Scientist: How does a nanobody grip a helical surface where greasy leucine, methionine and isoleucine side chains lie among acidic ones? That is the problem at this site on an Hpt domain-containing protein from a Mollicutes bacterium.

The target sequence is: MRNVNFLSSKGIDVEKGLELLGDMEMYEEILSDFLDQSSERLDNLSKFKETNDLANYSILVHAIKGDSKYLGFDKLAELAFQHEIESKNNNLEFINDNYNELLKEFKRIIGVIQLYLDQ

The starting nanobody is: EVQLVESGGGVVQPGGSLRLSCVASRIDLSDKIIAWYRQTPGNQRDWLATILGRGRTVYADSVKGRFTVSRDNAKNTVYLQMNSLRPEDTALYYCRDNESKYWGQGTLVTVSS

The predicted pose of the binder on its target:
């Protein structure tokens, strides 16, 4: 059995996720699905940021925000929400200034759930 | 009052297929997480499959490859397509909005020769 306390120790609000989803098997399947999406999402974030494609950038961070809310990634959800709002307002300065913080948290979460699911 | 209603159950032979429907009144299902469960007498409800608000789907290991959940926003309906049915799939089937505490009557699926 995997150590769920590991997730909480890394700042993931597992209890919130379980309240929303209601089942541990479902929670872990959605974690696995998030991980499966992560490589393509990282590639697309970089592409949309470098090409100033804020329409597609906002769609992508909206998706990251939604998944993060269900899974209890509170910091990633908040960052993704800020980036969604600012990209819809065409605020390139915000995106450029805050991209590295978003990317760092996204990669951190990916690493945490990889370690969790490999247990 | 919000109510989810399951339908499409019936009797089918092993290896057969059924499509269940989950219809809502008074709420729009297009952005909801909708999950399917089943229950046999004397047992807890087992989670089977979920469709997320953006249309991605996840499945319990027991039904992967055999069951598919989908959503038709125009009809405000979520479906569970069940293929390659086995006698152990015999149960009452329920759909649920994960924020709701409501469990409806369910729809009975019987798989028997």
């Amino acid at each position: 059995m995997r150590n769920v306390n590991f997730l909480s120790s890394k700042g993931i609000d597992v209890e919130k996720g379980l309240e929303l989803l209601g089942d541990m098997e479902m929670y872990e399947e959605i974690l696995s699905d998030f991980l499966d999406q992560s490589s393509e999402r990282l590639d697309n974030l970089s592409k949309f940021k470098e090409t100033n494609d804020l329409a597609n950038y906002s769609i992508l961070v909206h998706a990251i925000k939604g998944d993060s809310k269900y899974l209890g990634f509170d910091k990633l959800a908040e960052l993704a929400f800020q980036h969604e709002i600012e990209s819809k307002n065409n605020n390139l300065e915000f995106i450029n200034d805050n991209y590295n913080e978003l990317l760092k948290e996204f990669k951190r979460i990916i690493g945490v759930i990889q370690l969790y699911l490999d247990q | 009052e919000v109510q989810l209603v399951e339908s499409g159950g019936g009797v089918v032979q092993p290896g057969g297929s059924l499509r269940l429907s989950c219809v809502a009144s008074r709420i729009d299902l297009s952005d909801k997480i909708i999950a399917w469960y089943r229950q046999t007498p004397g047992n807890q409800r087992d989670w089977l499959a979920t469709i997320l608000g953006r249309g991605r789907t996840v499945y319990a290991d027991s039904v992967k490859g055999r069951f598919t959940v989908s959503r038709d926003n125009a009809k405000n309906t979520v479906y569970l397509q069940m293929n390659s049915l086995r006698p152990e799939d015999t149960a009452l089937y329920y759909c649920r909005d994960n924020e709701s505490k409501y469990w409806g009557q369910g729809t009975l699926v019987t798989v028997s020769s």

Colleague: It has to cover the nonpolar patch while leaving the charges with partners or water. The structures and binding effects I describe are model predictions, not experimental findings. Numbering runs sequentially along each chain, not by an antibody scheme. Each mutant is compared with the reference, meaning the best design so far.

Scientist: What does N to Q at position 98, in CDR3, do?

Colleague: It is predicted to leave binding about the same. The binder's N98 hydrogen-bonds to the backbone of target L21, and glutamine keeps that bond. The extra length seems tolerable with the amide preserved. The starting design remains the reference.

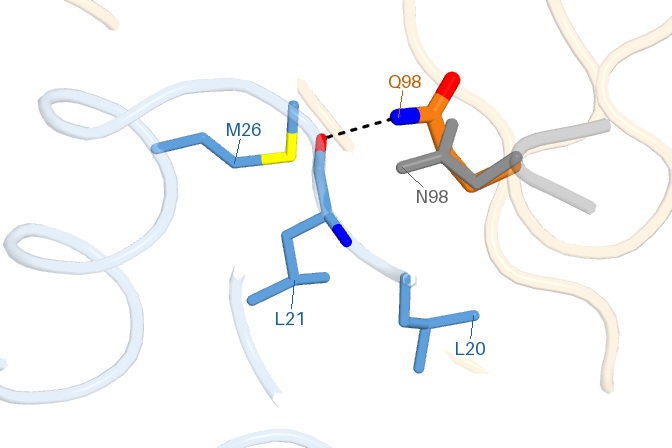
N to Q at position 98, with the old side chain gray, the new one orange, and target L20, L21 and M26 blue. The close-ups each come from a single predicted structure, whose polar contacts are dashed; the text goes by what most predictions agree on, which may be fewer bonds.

Scientist: And V to S at position 58, in CDR2?

Colleague: That is expected to hurt badly. Valine rests against target E29, I30 and D33, whereas the serine mutant has no reliably modelled placement. A small polar group is probably a poor cover for I30 and the carbon stems of those acids.

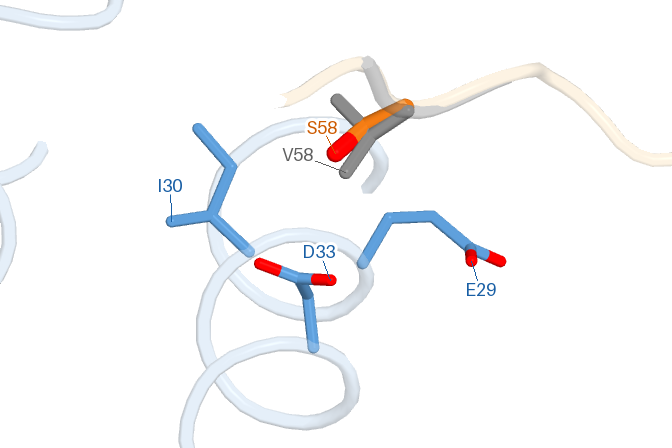
V to S at position 58, overlaid on the reference pose, with target E29, I30 and D33.

Scientist: What about T to I at position 50, also in CDR2?

Colleague: It is predicted to diminish binding sharply. Threonine lies against target M26, and with isoleucine no dependable complex emerges. Although a greasier residue might seem suited to methionine, the added bulk or the missing hydroxyl may spoil the fit.

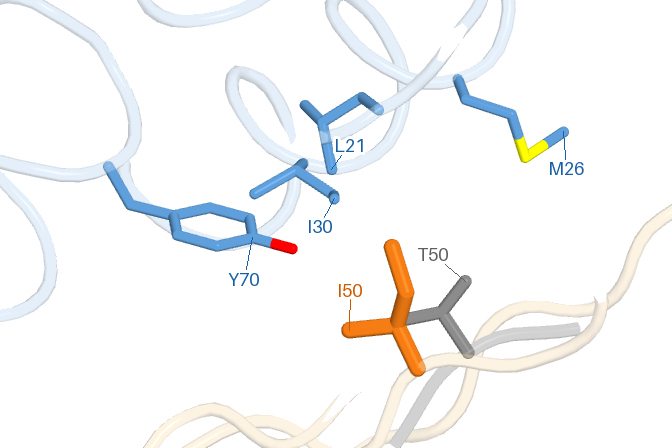
T to I at position 50, with target L21, M26, I30 and Y70.

Scientist: How does R to D at position 54, in CDR2, fare?

Colleague: This mutation is expected to hurt. Arginine forms a salt bridge with target D67 and touches A63, despite the target's positive R41 nearby. Aspartate holds no lasting contact. Losing the bridge apparently costs more than removing the repulsion gains.

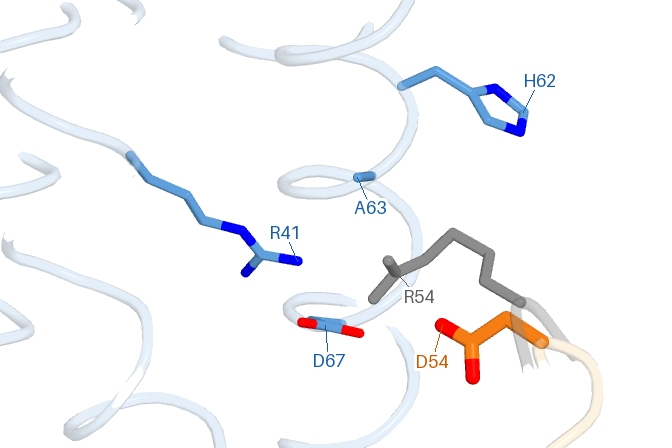
R to D at position 54, with target R41, H62, A63 and D67.

Scientist: What happens with T to S at position 50?

Colleague: Serine is predicted to diminish binding greatly. The contact with target M26 gives way to a hydrogen bond with the backbone of target L20, and the nanobody sits differently. A hydroxyl alone seems insufficient, so threonine's methyl group may help seat the binder.

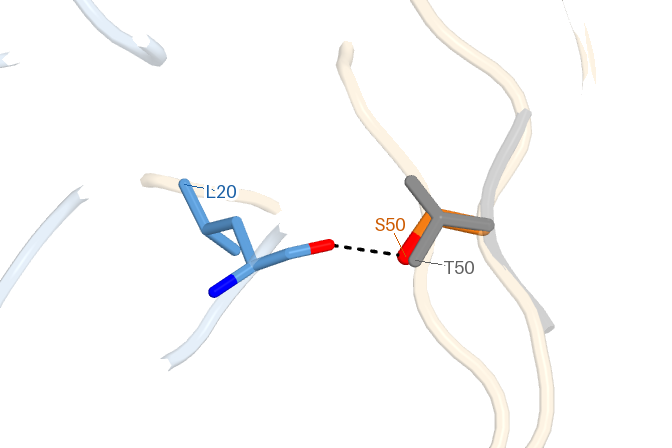
T to S at position 50, with target L20 and the old binder overlaid on the new pose.

Scientist: And R to K at position 56, in CDR2?

Colleague: It is expected to hurt a great deal. Arginine makes salt bridges with target D33 and D67 and leans on Q37, close to R41. Lysine engages only D33. The charge is unchanged, which suggests that arginine's reach and broad guanidinium group are needed to span the acids.

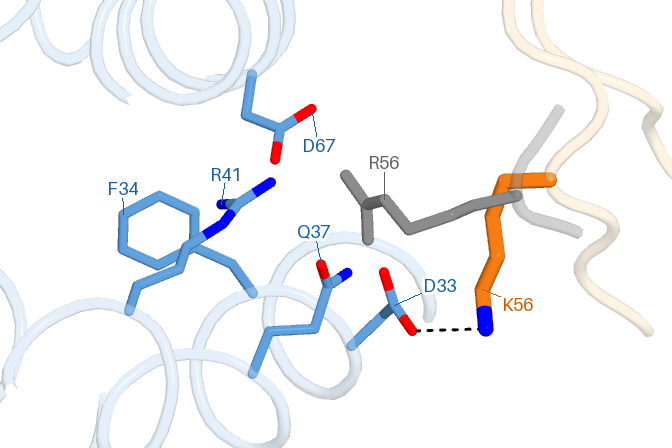
R to K at position 56, with target D33, F34, Q37, R41 and D67.

Scientist: What about I to L at position 33, in CDR1?

Colleague: That is predicted to boost binding. Isoleucine touches target Y70, and leucine keeps this contact while also reaching target L21. Moving the branch farther from the backbone probably lets the same nonpolar volume cover the patch better. This mutant becomes the reference, so L33 is carried forward.

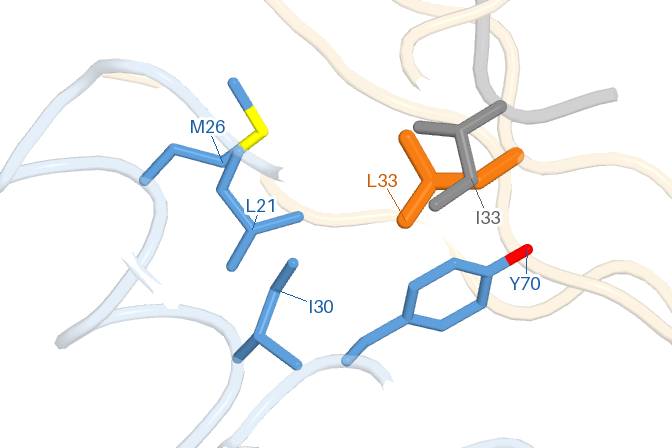
I to L at position 33, with target L21, M26, I30 and Y70.

Scientist: And L to M at position 33?

Colleague: Methionine is expected to hurt severely. It keeps target Y70 but trades L21 for L20. Elsewhere, the binder's R56 moves away from target R41 and loses its salt bridge with D67. Leucine's branched shape may hold the interface in a way that a flexible chain cannot.

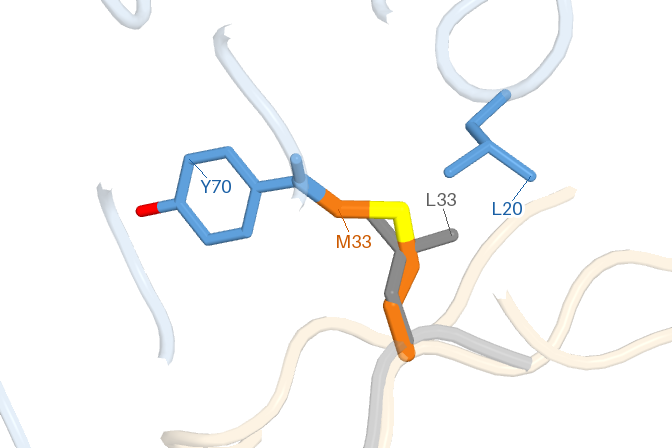
L to M at position 33, with target L20 and Y70 and the old binder overlaid on the new pose.

Scientist: What does R to E at position 56 do?

Colleague: The reversal is predicted to diminish binding drastically. The reference's arginine bridges target D33 and D67, while the glutamate mutant cannot be placed with confidence. A negative charge would presumably repel those aspartates, outweighing any attraction to target R41.

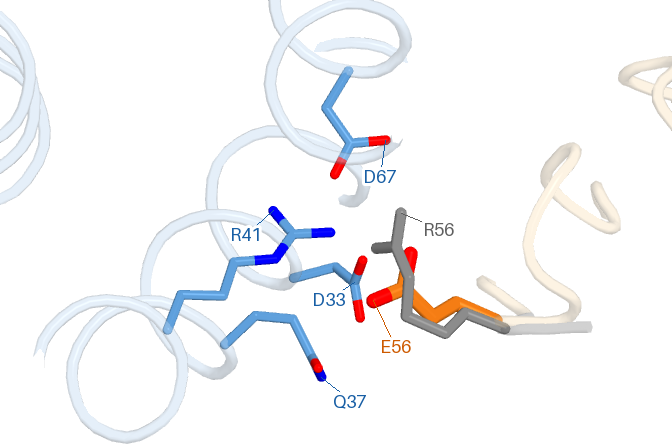
R to E at position 56, overlaid on the reference pose, with target D33, Q37, R41 and D67.

Scientist: How about D to N at position 31, in CDR1?

Colleague: It is expected to hurt badly. The aspartate has no persistent contact with the target, yet asparagine leaves the binding mode uncertain. The contacts do not explain this result.

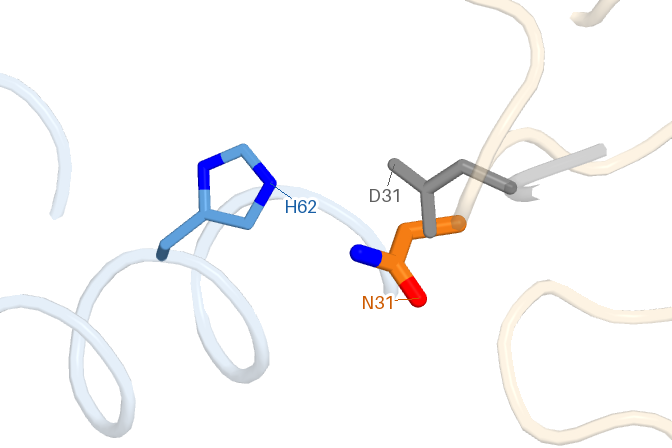
D to N at position 31, with target H62.

Scientist: And E to G at position 99, in CDR3?

Colleague: Glycine is predicted to diminish binding steeply. Glutamate only grazes target L20 and Y70, but without it no convincing arrangement appears. Those light contacts may matter, or glycine may loosen the loop beside the binder's N98.

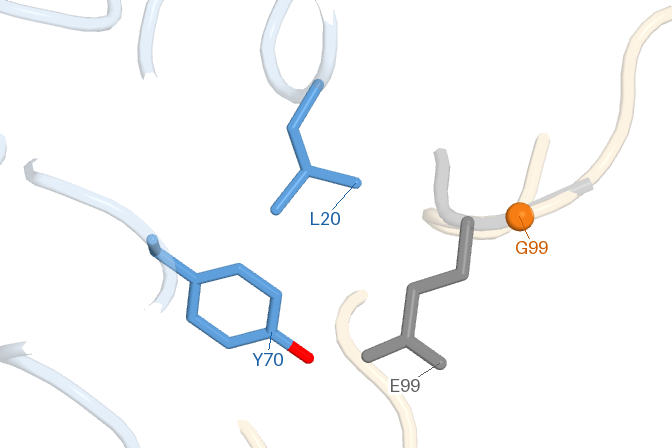
E to G at position 99, overlaid on the reference pose, with target L20 and Y70.

Scientist: What comes of V to Y at position 58?

Colleague: That mutation is expected to hurt greatly. Tyrosine retains valine's contacts with target E29 and I30 and adds packing and a hydrogen bond with D33. The binder's L52 gains target Y70, and its R56 hydrogen-bonds to target Q37. However, binder W47, L52 and R56 lose their packing against target E29, I30 and D33, respectively. The ring may make its own contacts at the expense of its neighbours' fit.

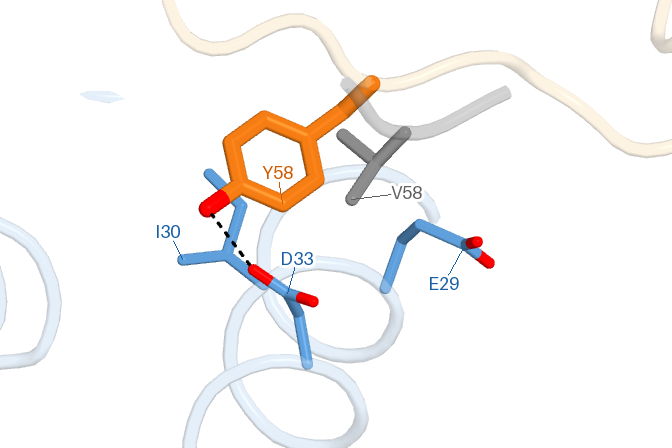
V to Y at position 58, with target E29, I30 and D33.

Scientist: And T to L at position 50?

Colleague: It is predicted to diminish binding sharply. Leucine meets target L21 instead of M26, and the nanobody shifts. Binder L33, L52 and R54 pick up contacts, but framework W47 comes away from target D23, E25 and E29. Taken with isoleucine and serine, this suggests a space closely matched to threonine's size and shape.

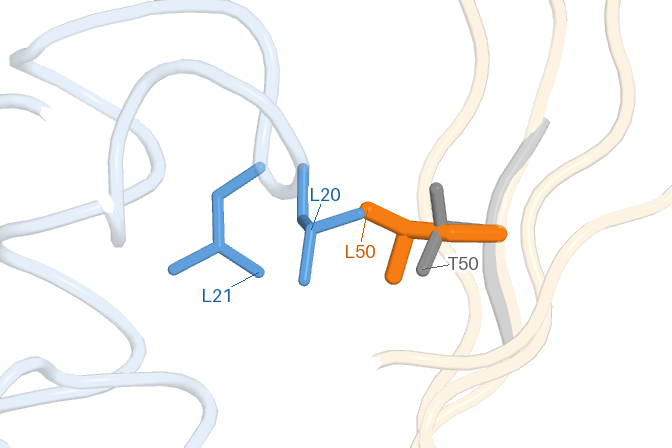
T to L at position 50, with target L20 and L21 and the old binder overlaid on the new pose.

Scientist: What about Y to H at position 59, in CDR2?

Colleague: Predicted binding is essentially unchanged. Either ring merely brushes target E29, so this side chain probably contributes little. The reference keeps its tyrosine.

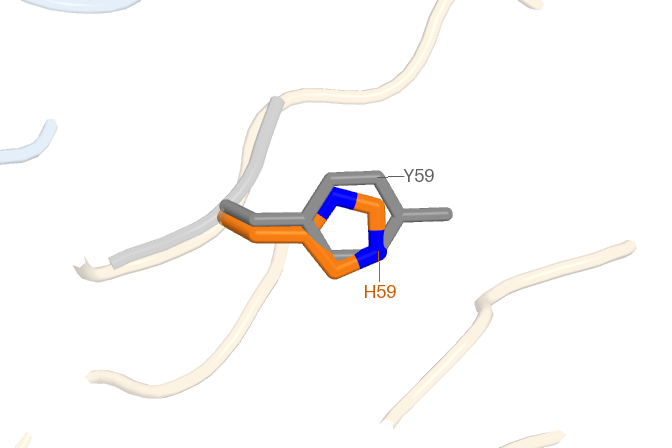
Y to H at position 59, with no target residue near enough to draw.

Scientist: How does A to Y at position 35, in CDR1, turn out?

Colleague: It is expected to hurt severely. Alanine just reaches target M26, and the tyrosine mutant finds no trustworthy docking position. The gap is probably too small for an aromatic ring, so a faint contact need not mean spare room.

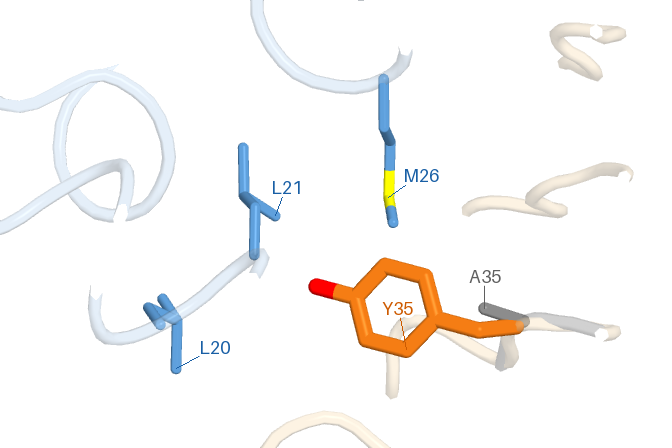
A to Y at position 35, overlaid on the reference pose, with target L20, L21 and M26.

Scientist: And G to D at position 55, in CDR2?

Colleague: This one is expected to help. Neither residue contacts the target consistently. Elsewhere, binder A35 settles against target M26, and binder R56 loses its packing against target D33 while keeping the salt bridge. Aspartate might influence the loop's shape or offset the flanking arginines, but the contacts give no direct explanation. The mutant becomes the reference, carrying both L33 and D55.

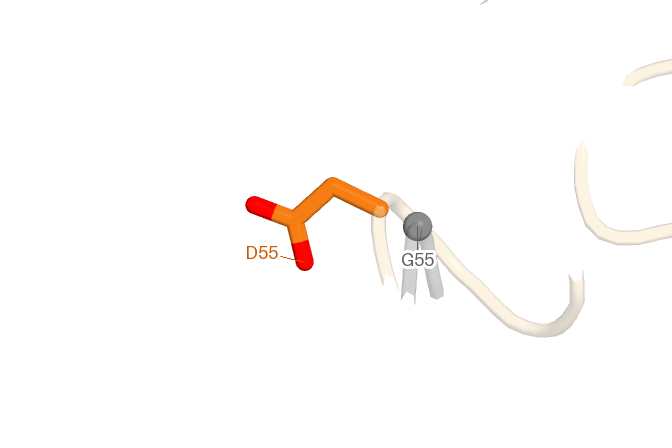
G to D at position 55, with no target residue near enough to draw.

Scientist: What does N to I at position 98 do?

Colleague: Isoleucine is predicted to diminish binding greatly. In the reference, asparagine hydrogen-bonds to the backbone of target L20 and L21, whereas the mutant has no well-defined bound position. Since glutamine is tolerated in the starting design, the likely requirement is a side chain able to make such bonds.

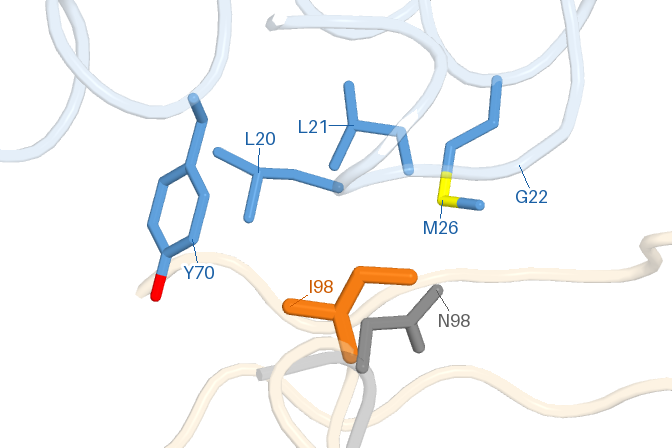
N to I at position 98, overlaid on the reference pose, with target L20, L21, G22, M26 and Y70.

Scientist: Which design is best overall?

Colleague: The one combining I to L at position 33 with G to D at position 55. Together they are predicted to boost binding greatly over the start, and the interface is modelled with confidence.

Its sequence is: EVQLVESGGGVVQPGGSLRLSCVASRIDLSDKLIAWYRQTPGNQRDWLATILGRDRTVYADSVKGRFTVSRDNAKNTVYLQMNSLRPEDTALYYCRDNESKYWGQGTLVTVSS

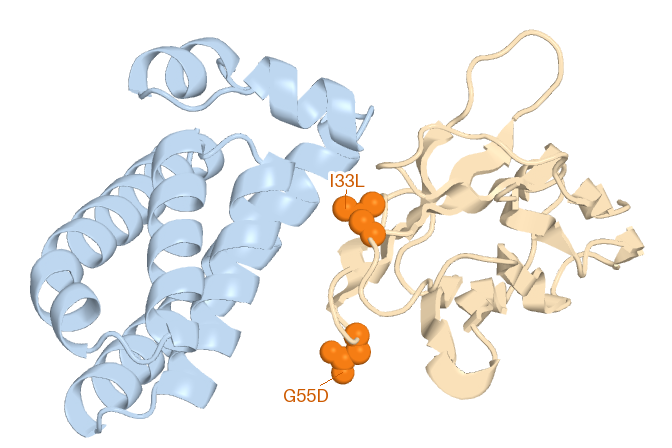
The final complex, with the target pale blue, the binder pale orange, and side chains that differ from the start as orange spheres.

Scientist: So what does this target want from a binder?

Colleague: The predictions favor a closely fitted cover for the nonpolar patch: leucine at 33 against target L21 and Y70, alanine at 35 and threonine at 50 against target M26, and valine at 58 beside target E29. Binder W47 and L52 extend that cover, though no mutant probes them.

Around it, they favor arginine at 56 spanning target D33 and D67, and an amide at 98 for the target backbone around L21. In the final model, binder E99 hydrogen-bonds to target Y70, while binder K64 and K101 pair with target E29 and E19. Aspartates at 31 and 55 and arginine at 54 are also preferred, although none has a steady contact in that model.

The changes to avoid are extra bulk at 35, 50 or 58, trimming 50 or 58 to serine, methionine at 33, isoleucine at 98, glycine at 99, and an acid at 54 or 56. Even lysine at 56 is disfavored, so shape appears to matter here alongside charge.